# Substitutions in a minibinder against KWG Leptospira

The target is KWG Leptospira, from Moraxella lacunata.

Target sequence: MMKTLIKPLMLALSLLPLSALGCEMPEMSEYDTVSCLVDDLAKVAKNNKWGFAHKNGKQIIPIQYDDVLDFKEGLVGVSQNGKWGYIDKTGKMIIPIQYDFAFNFL

Starting binder sequence: QSLKIELLEDLLEHGKSFPKDKAGKKFAKELEDDLEELYEKYEKGELDLSEEEIKKEFEERMEEHKEEYEEYLKSQ

Co-folded model of the target and the binder:
């Protein structure tokens, strides 16, 4: 078991062997979880809430959602209280949060 | 842009008829895959359909998947 603090790329490699090797992982140690980049954005999580950050470290979509999907053609499904809606890359609500399902269609 | 959003909203409204359990999610995923393939062909010009015709095709596919899901439930 590694007790050494390996914050950047090495910690990601030790925790996510195949998925980490197949994608670009930004260095953002302030988050509990950081996803691979898609269009220069990564999903970020803290205390089981989700948002999105730019690869340069700027939080573009504040951590506030219970769950998020992946960006597809500039839209992403986001959830709060068991309901889904869609936002764009700037965080603007495009489809209000009101649906029981979300789809990665587009 | 507005066509894509309109189709997504239609799909979301249809999704209200599926429960959020494992079976409902599986059927929703199968529908999503079918519709994504259909829309890709439309965008490439392979279908020669108007906007009204692609919307009708979406509705038909959504109804077909709903019927498949209902048949699955009867078998349980």
């Amino acid at each position: 078991m590694m007790k050494t603090l390996i914050k950047p790329l090495m910690l990601a490699l030790s925790l996510l062997p195949l998925s980490a090797l197949g994608c670009e992982m930004p260095e953002m140690s302030e988050y509990d979880t950081v996803s691979c980049l898609v269009d220069d954005l990564a999903k970020v999580a803290k205390n089981n809430k989700w948002g999105f950050a730019h690869k340069n470290g700027k939080q573009i979509i504040p951590i506030q959602y219970d769950d998020v999907l992946d960006f597809k053609e500039g839209l992403v499904g986001v959830s709060q209280n068991g309901k889904w809606g869609y936002i764009d890359k700037t965080g603007k609500m495009i489809i209000p949060i009101q649906y029981d399902f979300a789809f990665n269609f587009l | 842009q507005s066509l894509k959003i309109e189709l997504l909203e239609d799909l979301l409204e249809h999704g209200k008829s599926f429960p959020k359990d494992k079976a409902g999610k599986k059927f929703a995923k199968e529908l999503e895959d079918d519709l994504e393939e259909l829309y890709e062909k439309y965008e490439k010009g392979e279908l020669d359909l108007s906007e009204e015709e692609i919307k009708k095709e979406f509705e038909e596919r959504m109804e077909e998947h709903k019927e498949e899901y209902e048949e699955y439930l009867k078998s349980q």

All structures and effects on binding described here are computed, and none has been measured.

1. Leu11Val + Phe58Arg in the binder is predicted to impair binding severely, so the starting design remains the running best. Leu11, in helix 1, rests on the target's Phe103 and Phe105, and Phe58 reaches that same Phe105 from helix 3. The variant cannot be placed reliably on the target. Shortening one side chain and charging the other probably spoils a shared hydrophobic patch, though their effects cannot be separated.

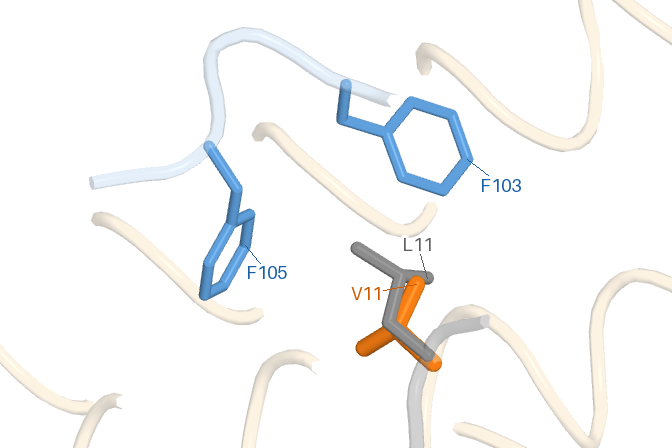
Leu11Val, with the old side chain in gray, the new one in orange, and target Phe103 and Phe105 in blue. These views use one predicted model apiece and draw its polar contacts as dashes; some don't hold up in repeat predictions, and the text doesn't count them.

2. With Glu13Tyr + Glu32Thr, predicted affinity is lower. Glu13, in helix 1, hydrogen-bonds to target Tyr99, while Glu32, in helix 2, lies against target Phe103 and bonds to the backbone of Asn104 and Phe105. No dependable binding geometry emerges for the variant. Threonine may be too short to reach that backbone, but either substitution could be responsible.

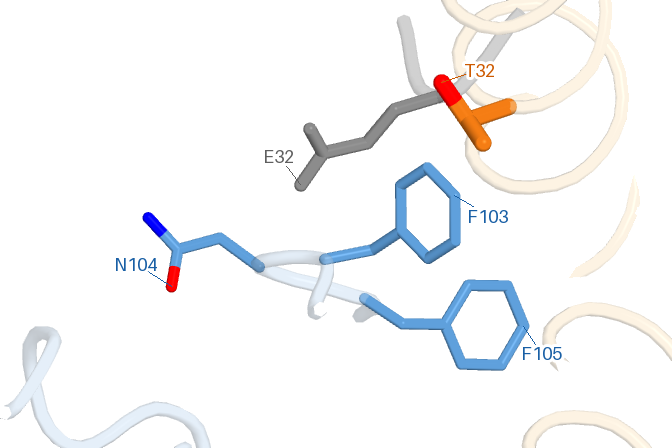
Glu32Thr beside target Phe103, Asn104 and Phe105.

3. Glu36Asp leaves predicted affinity about the same and is not kept. The shorter acid in helix 2 retains the salt bridge to target Lys72 but stops packing against Phe105, which suggests that this bit of packing contributes little.

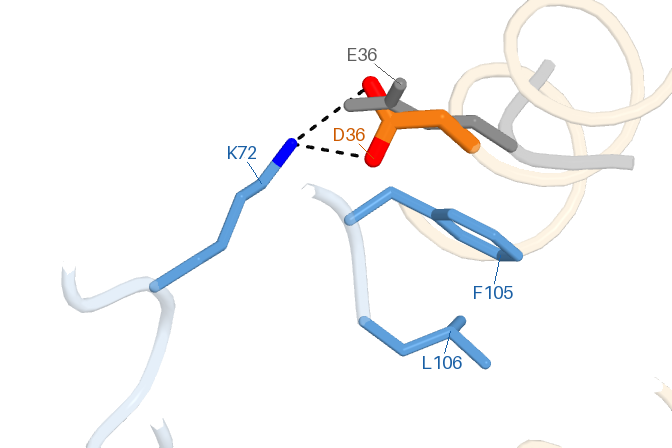
Glu36Asp with target Lys72, Phe105 and Leu106.

4. Ala28Lys makes no appreciable difference to predicted binding. The alanine, in helix 2, only grazes target Phe103, whereas lysine lies along Phe101 and Phe103 and hydrogen-bonds to the Ala102 backbone. Losses elsewhere may cancel these gains: binder Lys4 comes off target Leu106, and binder Tyr39 off target Phe105. Alanine stays.

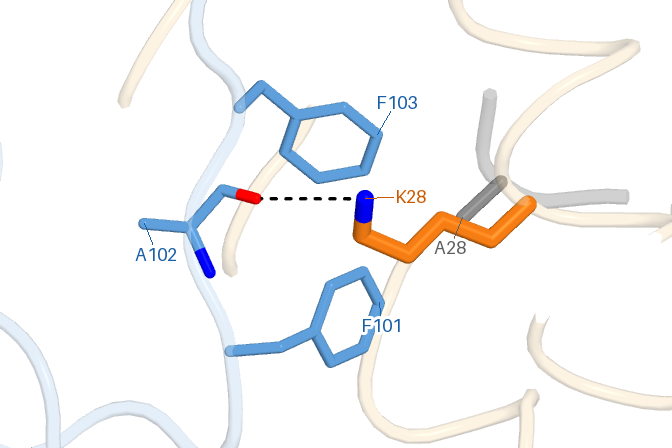
Ala28Lys near target Phe101, Ala102 and Phe103.

5. For Leu35Met, predicted affinity is essentially unchanged, and the running best stands. Methionine turns a marginal contact between helix 2 and target Phe105 into real packing, but binder Glu32 loses its hydrogen bond to that residue's backbone, perhaps an even trade.

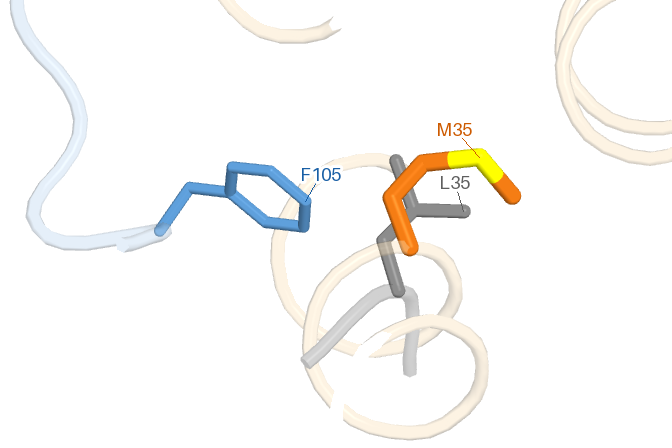
Leu35Met and target Phe105.

6. Leu8Asn is predicted to impair binding. From helix 1, leucine sits against the target's Tyr86, Ile95 and Leu106. Asparagine gives up the first two, contacting Phe105 and Leu106 and bonding to the Leu106 backbone. The new hydrogen bond apparently does not repay the lost hydrophobic packing.

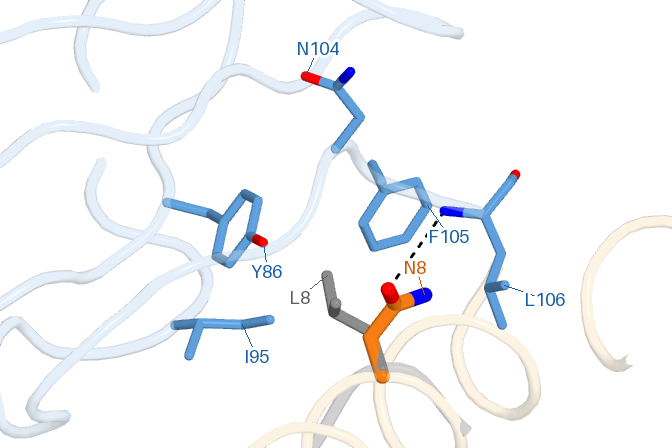
Leu8Asn among target Tyr86, Ile95, Phe105 and Leu106.

7. Predicted affinity for Leu12Asp + Glu32Lys is far lower. Leu12, in helix 1, nestles among target Tyr86, Ile95, Tyr99 and Phe103, where a carboxylate would be costly to bury. Lysine at 32, in turn, cannot accept backbone hydrogen bonds as glutamate does. Both explanations are inferences, since the variant yields no trustworthy complex.

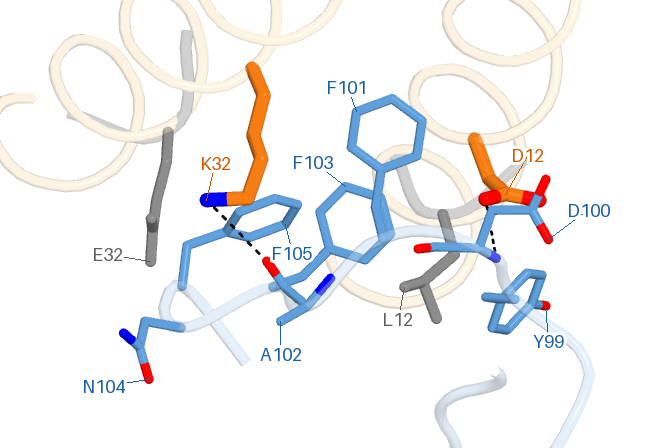
Leu12Asp + Glu32Lys with the target stretch from Tyr99 to Phe105.

8. Glu71Lys is predicted to be neutral and is not adopted. Neither side chain at this helix 3 position makes lasting contact with the target. Binder Lys20 slips off target Phe101, at no evident cost.

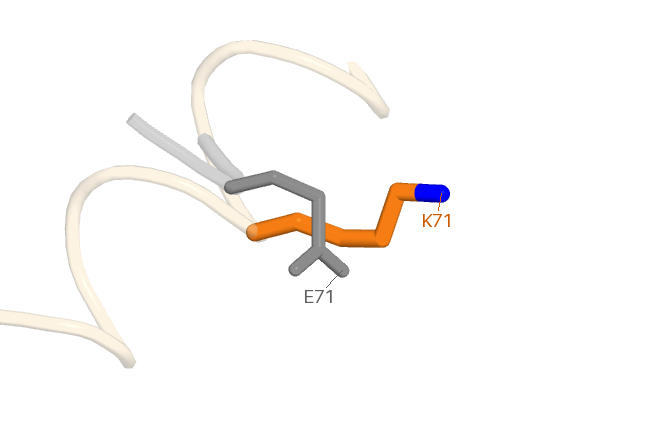
Glu71Lys, with no target residue near enough to draw.

9. Leu11Met + Pro19Lys is predicted to improve binding and becomes the running best. Methionine covers target Phe103 and Phe105 as leucine does, and loop position 19 only brushes target Phe101 with either residue. Binder Ile5 meanwhile exchanges target Ile95 for Leu75. Flexible methionine may fit the two rings better, or removing proline may relax the loop, but the contacts do not decide between them.

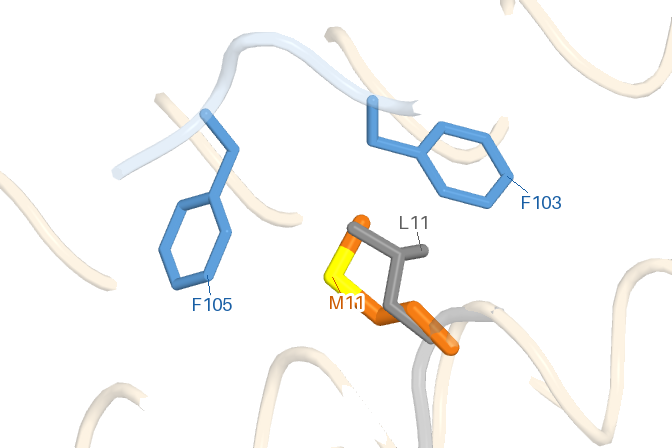
Leu11Met against target Phe103 and Phe105.

10. Leu8Met lowers predicted affinity relative to the new running best. Methionine keeps leucine's contacts with target Tyr86, Ile95 and Leu106 and adds Leu75, while binder Ile5 loses Leu75 and binder Tyr39 gains target Leu106. These contacts do not readily explain the decline. Taken with the asparagine variant, it suggests that the site prefers leucine's branched shape as well as its hydrophobicity.

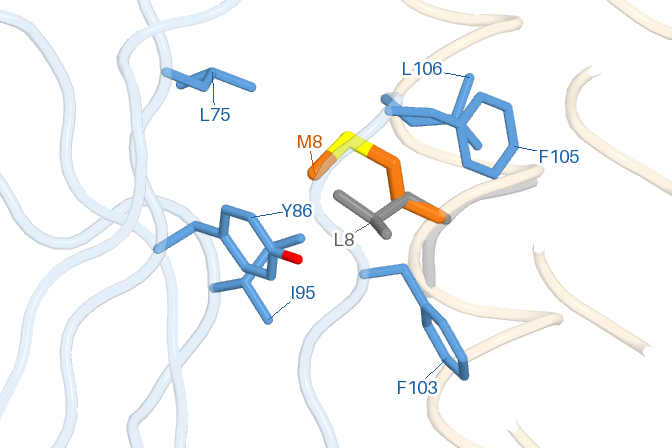
Leu8Met amid target Leu75, Tyr86, Ile95 and Leu106.

11. Leu8Lys + Glu32Gln is predicted to impair binding sharply. Lysine keeps leucine's packing partners and adds a hydrogen bond to the target's Leu106 backbone, and glutamine preserves the bond to the Asn104 backbone. Binder Lys4 loses target Leu106, and binder Tyr39 moves onto it from Phe105. A charge in the hydrophobic site at position 8 is a plausible cause, although neutralizing Glu32 may contribute.

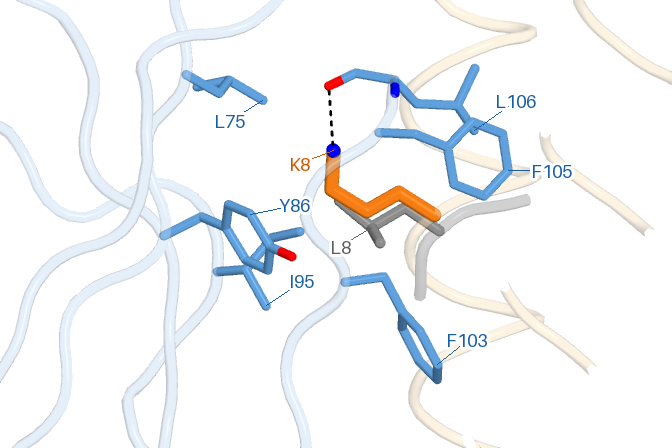
Leu8Lys with target Leu75, Tyr86, Ile95 and Leu106.

12. Met11Glu + Glu43Ala gives lower predicted affinity. Glutamate at 11 holds target Phe103 but loses Phe105, as does binder Phe58. Alanine at 43, in helix 2, removes a negative charge close to target Glu73. Any relief from that repulsion seems outweighed by placing an acid against the aromatic patch.

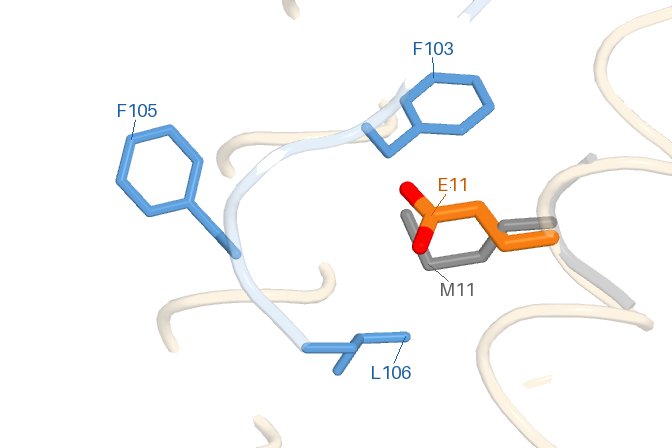
Met11Glu beside target Phe103, Phe105 and Leu106.

13. With Gly24Glu, predicted affinity is much lower. Both residues at this helix 2 position only skim target Phe101, so the direct contact explains little. Farther away, binder Lys4 and Leu8 lose target Leu106, and binder Ile5 shifts from target Leu75 to Ile94 and Ile95. Accommodating glutamate may change how the whole binder sits.

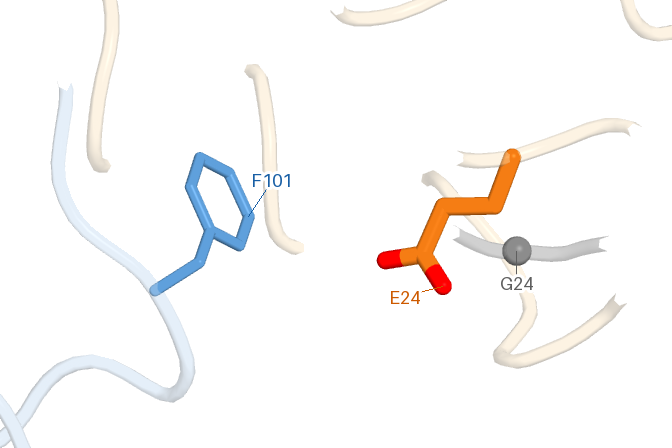
Gly24Glu and target Phe101.

14. Leu7Asp is predicted to impair binding greatly. The leucine, in helix 1, makes only glancing contact with target Phe105, and aspartate makes no stable contact at all. Nearby, binder Lys4 loses both its salt bridge to target Glu73 and its packing on Leu106, and binder Phe18 leaves target Phe101. Aspartate, a poor helix former, may unsettle the helix or draw Lys4 away.

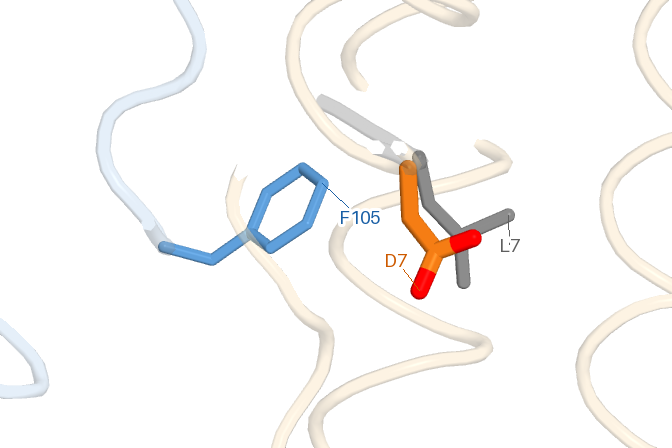
Leu7Asp near target Phe105.

15. For Glu9Ile + Lys16Asn, predicted affinity is higher, and both helix 1 substitutions join the running best. Isoleucine meets target Ile95 as glutamate does, but offers it a fully nonpolar surface. Asparagine replaces lysine's packing on target Tyr99 with a hydrogen bond to the Asp100 backbone. Either could account for the gain.

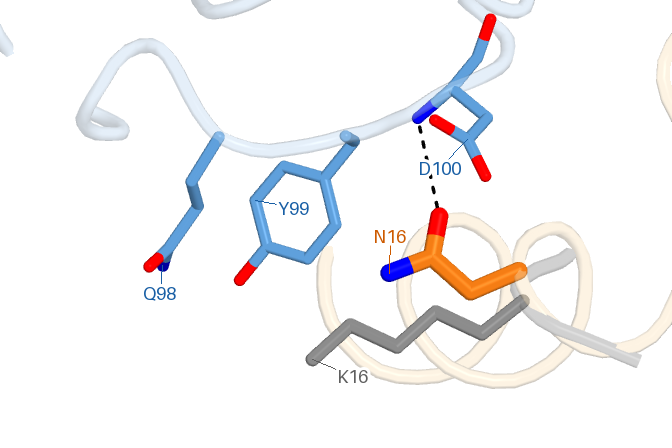
Lys16Asn alongside target Gln98, Tyr99 and Asp100.

16. Glu36Asp + Phe58Met has little effect on predicted binding and is not carried forward. Aspartate again largely withdraws from target Phe105, while methionine maintains the contact that binder Phe58 makes with that ring. Position 58 therefore seems able to manage with a nonaromatic hydrophobic residue.

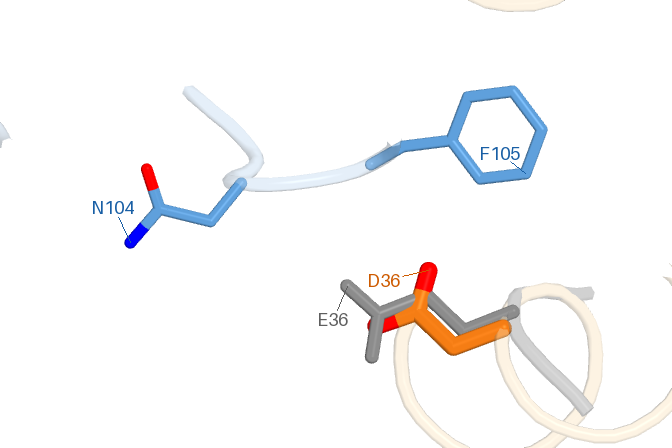
Glu36Asp with target Asn104 and Phe105.

17. Leu35Gly is predicted to improve binding and enters the running best. Neither residue does more than graze target Phe105, but binder Ala28 now packs against target Phe103, binder Ile5 regains target Ile95, and binder Glu43 no longer lies close to target Glu73. Glycine usually destabilizes a helix, yet here removing bulk may let the helices settle in a way that leucine and methionine do not allow.

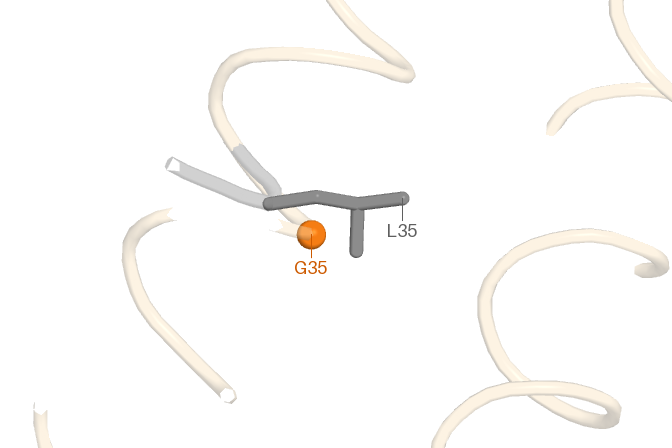
Leu35Gly, with no target residue within drawing distance.

18. Ser17His + Met62Asn makes predicted affinity far lower and is dropped. Neither Ser17, in helix 1, nor Met62, in helix 3, touches the target consistently, and the variant has no reliable placement, so contacts offer no explanation. One possibility is that a polar residue at 62 weakens the binder's own fold.

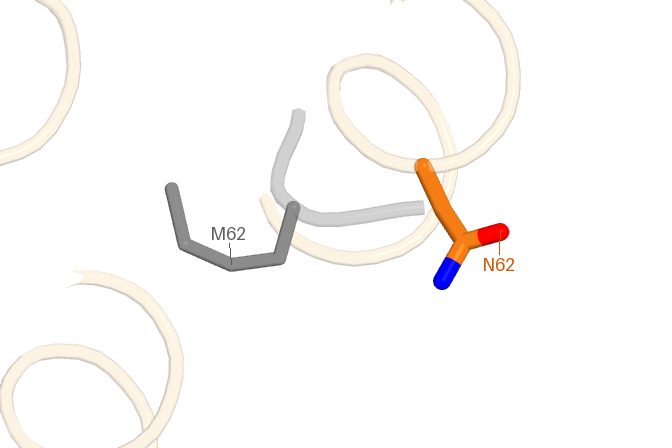
Met62Asn, with the variant superposed on the earlier design's pose and no target residue close enough to show.

The best design overall is variant 17, which carries Glu9Ile + Leu11Met + Lys16Asn + Pro19Lys + Leu35Gly. Its predicted affinity is far higher than that of the starting design, and its interface is modelled with confidence.

Final binder sequence: QSLKIELLIDMLEHGNSFKKDKAGKKFAKELEDDGEELYEKYEKGELDLSEEEIKKEFEERMEEHKEEYEEYLKSQ

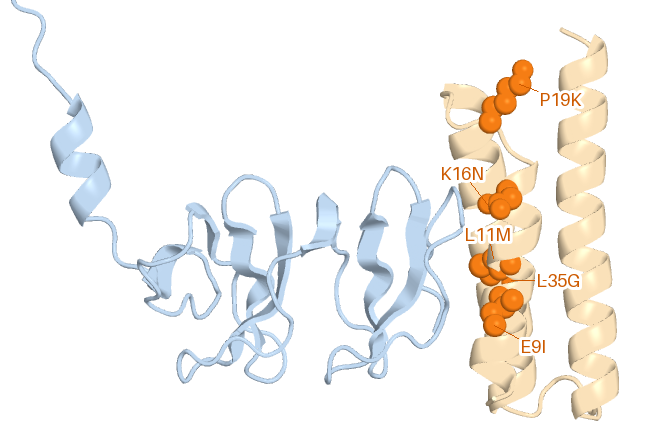
The final complex, with the target in pale blue, the binder in pale orange, and side chains that differ from the start as orange spheres.

The predictions favor a binder that lays a hydrophobic helical face across the target's Tyr86, Ile95, Tyr99, Phe103 and Phe105. Binder Leu8, Met11 and Leu12 form its center, flanked by Ile5, Leu7 and Ile9. Position 8 favors leucine even over methionine, whereas position 58 appears to accept phenylalanine or methionine. The gains with Met11, Ile9 and Asn16 all come from paired substitutions, so their individual worth is uncertain.

Around that face, the favored designs use polar side chains to engage the target's backbone: binder Asn16 bonds to target Asp100, Glu32 to Asn104, and Lys4 to Leu106, with Lys4 also forming a salt bridge to target Glu73. Glycine is preferred over leucine at binder position 35 and over glutamate at 24, although both positions hardly meet the target.

The predictions argue against charged or polar residues on the hydrophobic face, most directly at binder positions 7 and 8 and, from paired substitutions, at 11, 12 and 58. They also caution against judging by contacts alone, since added contacts can bring no predicted gain and substitutions away from the interface can be very costly.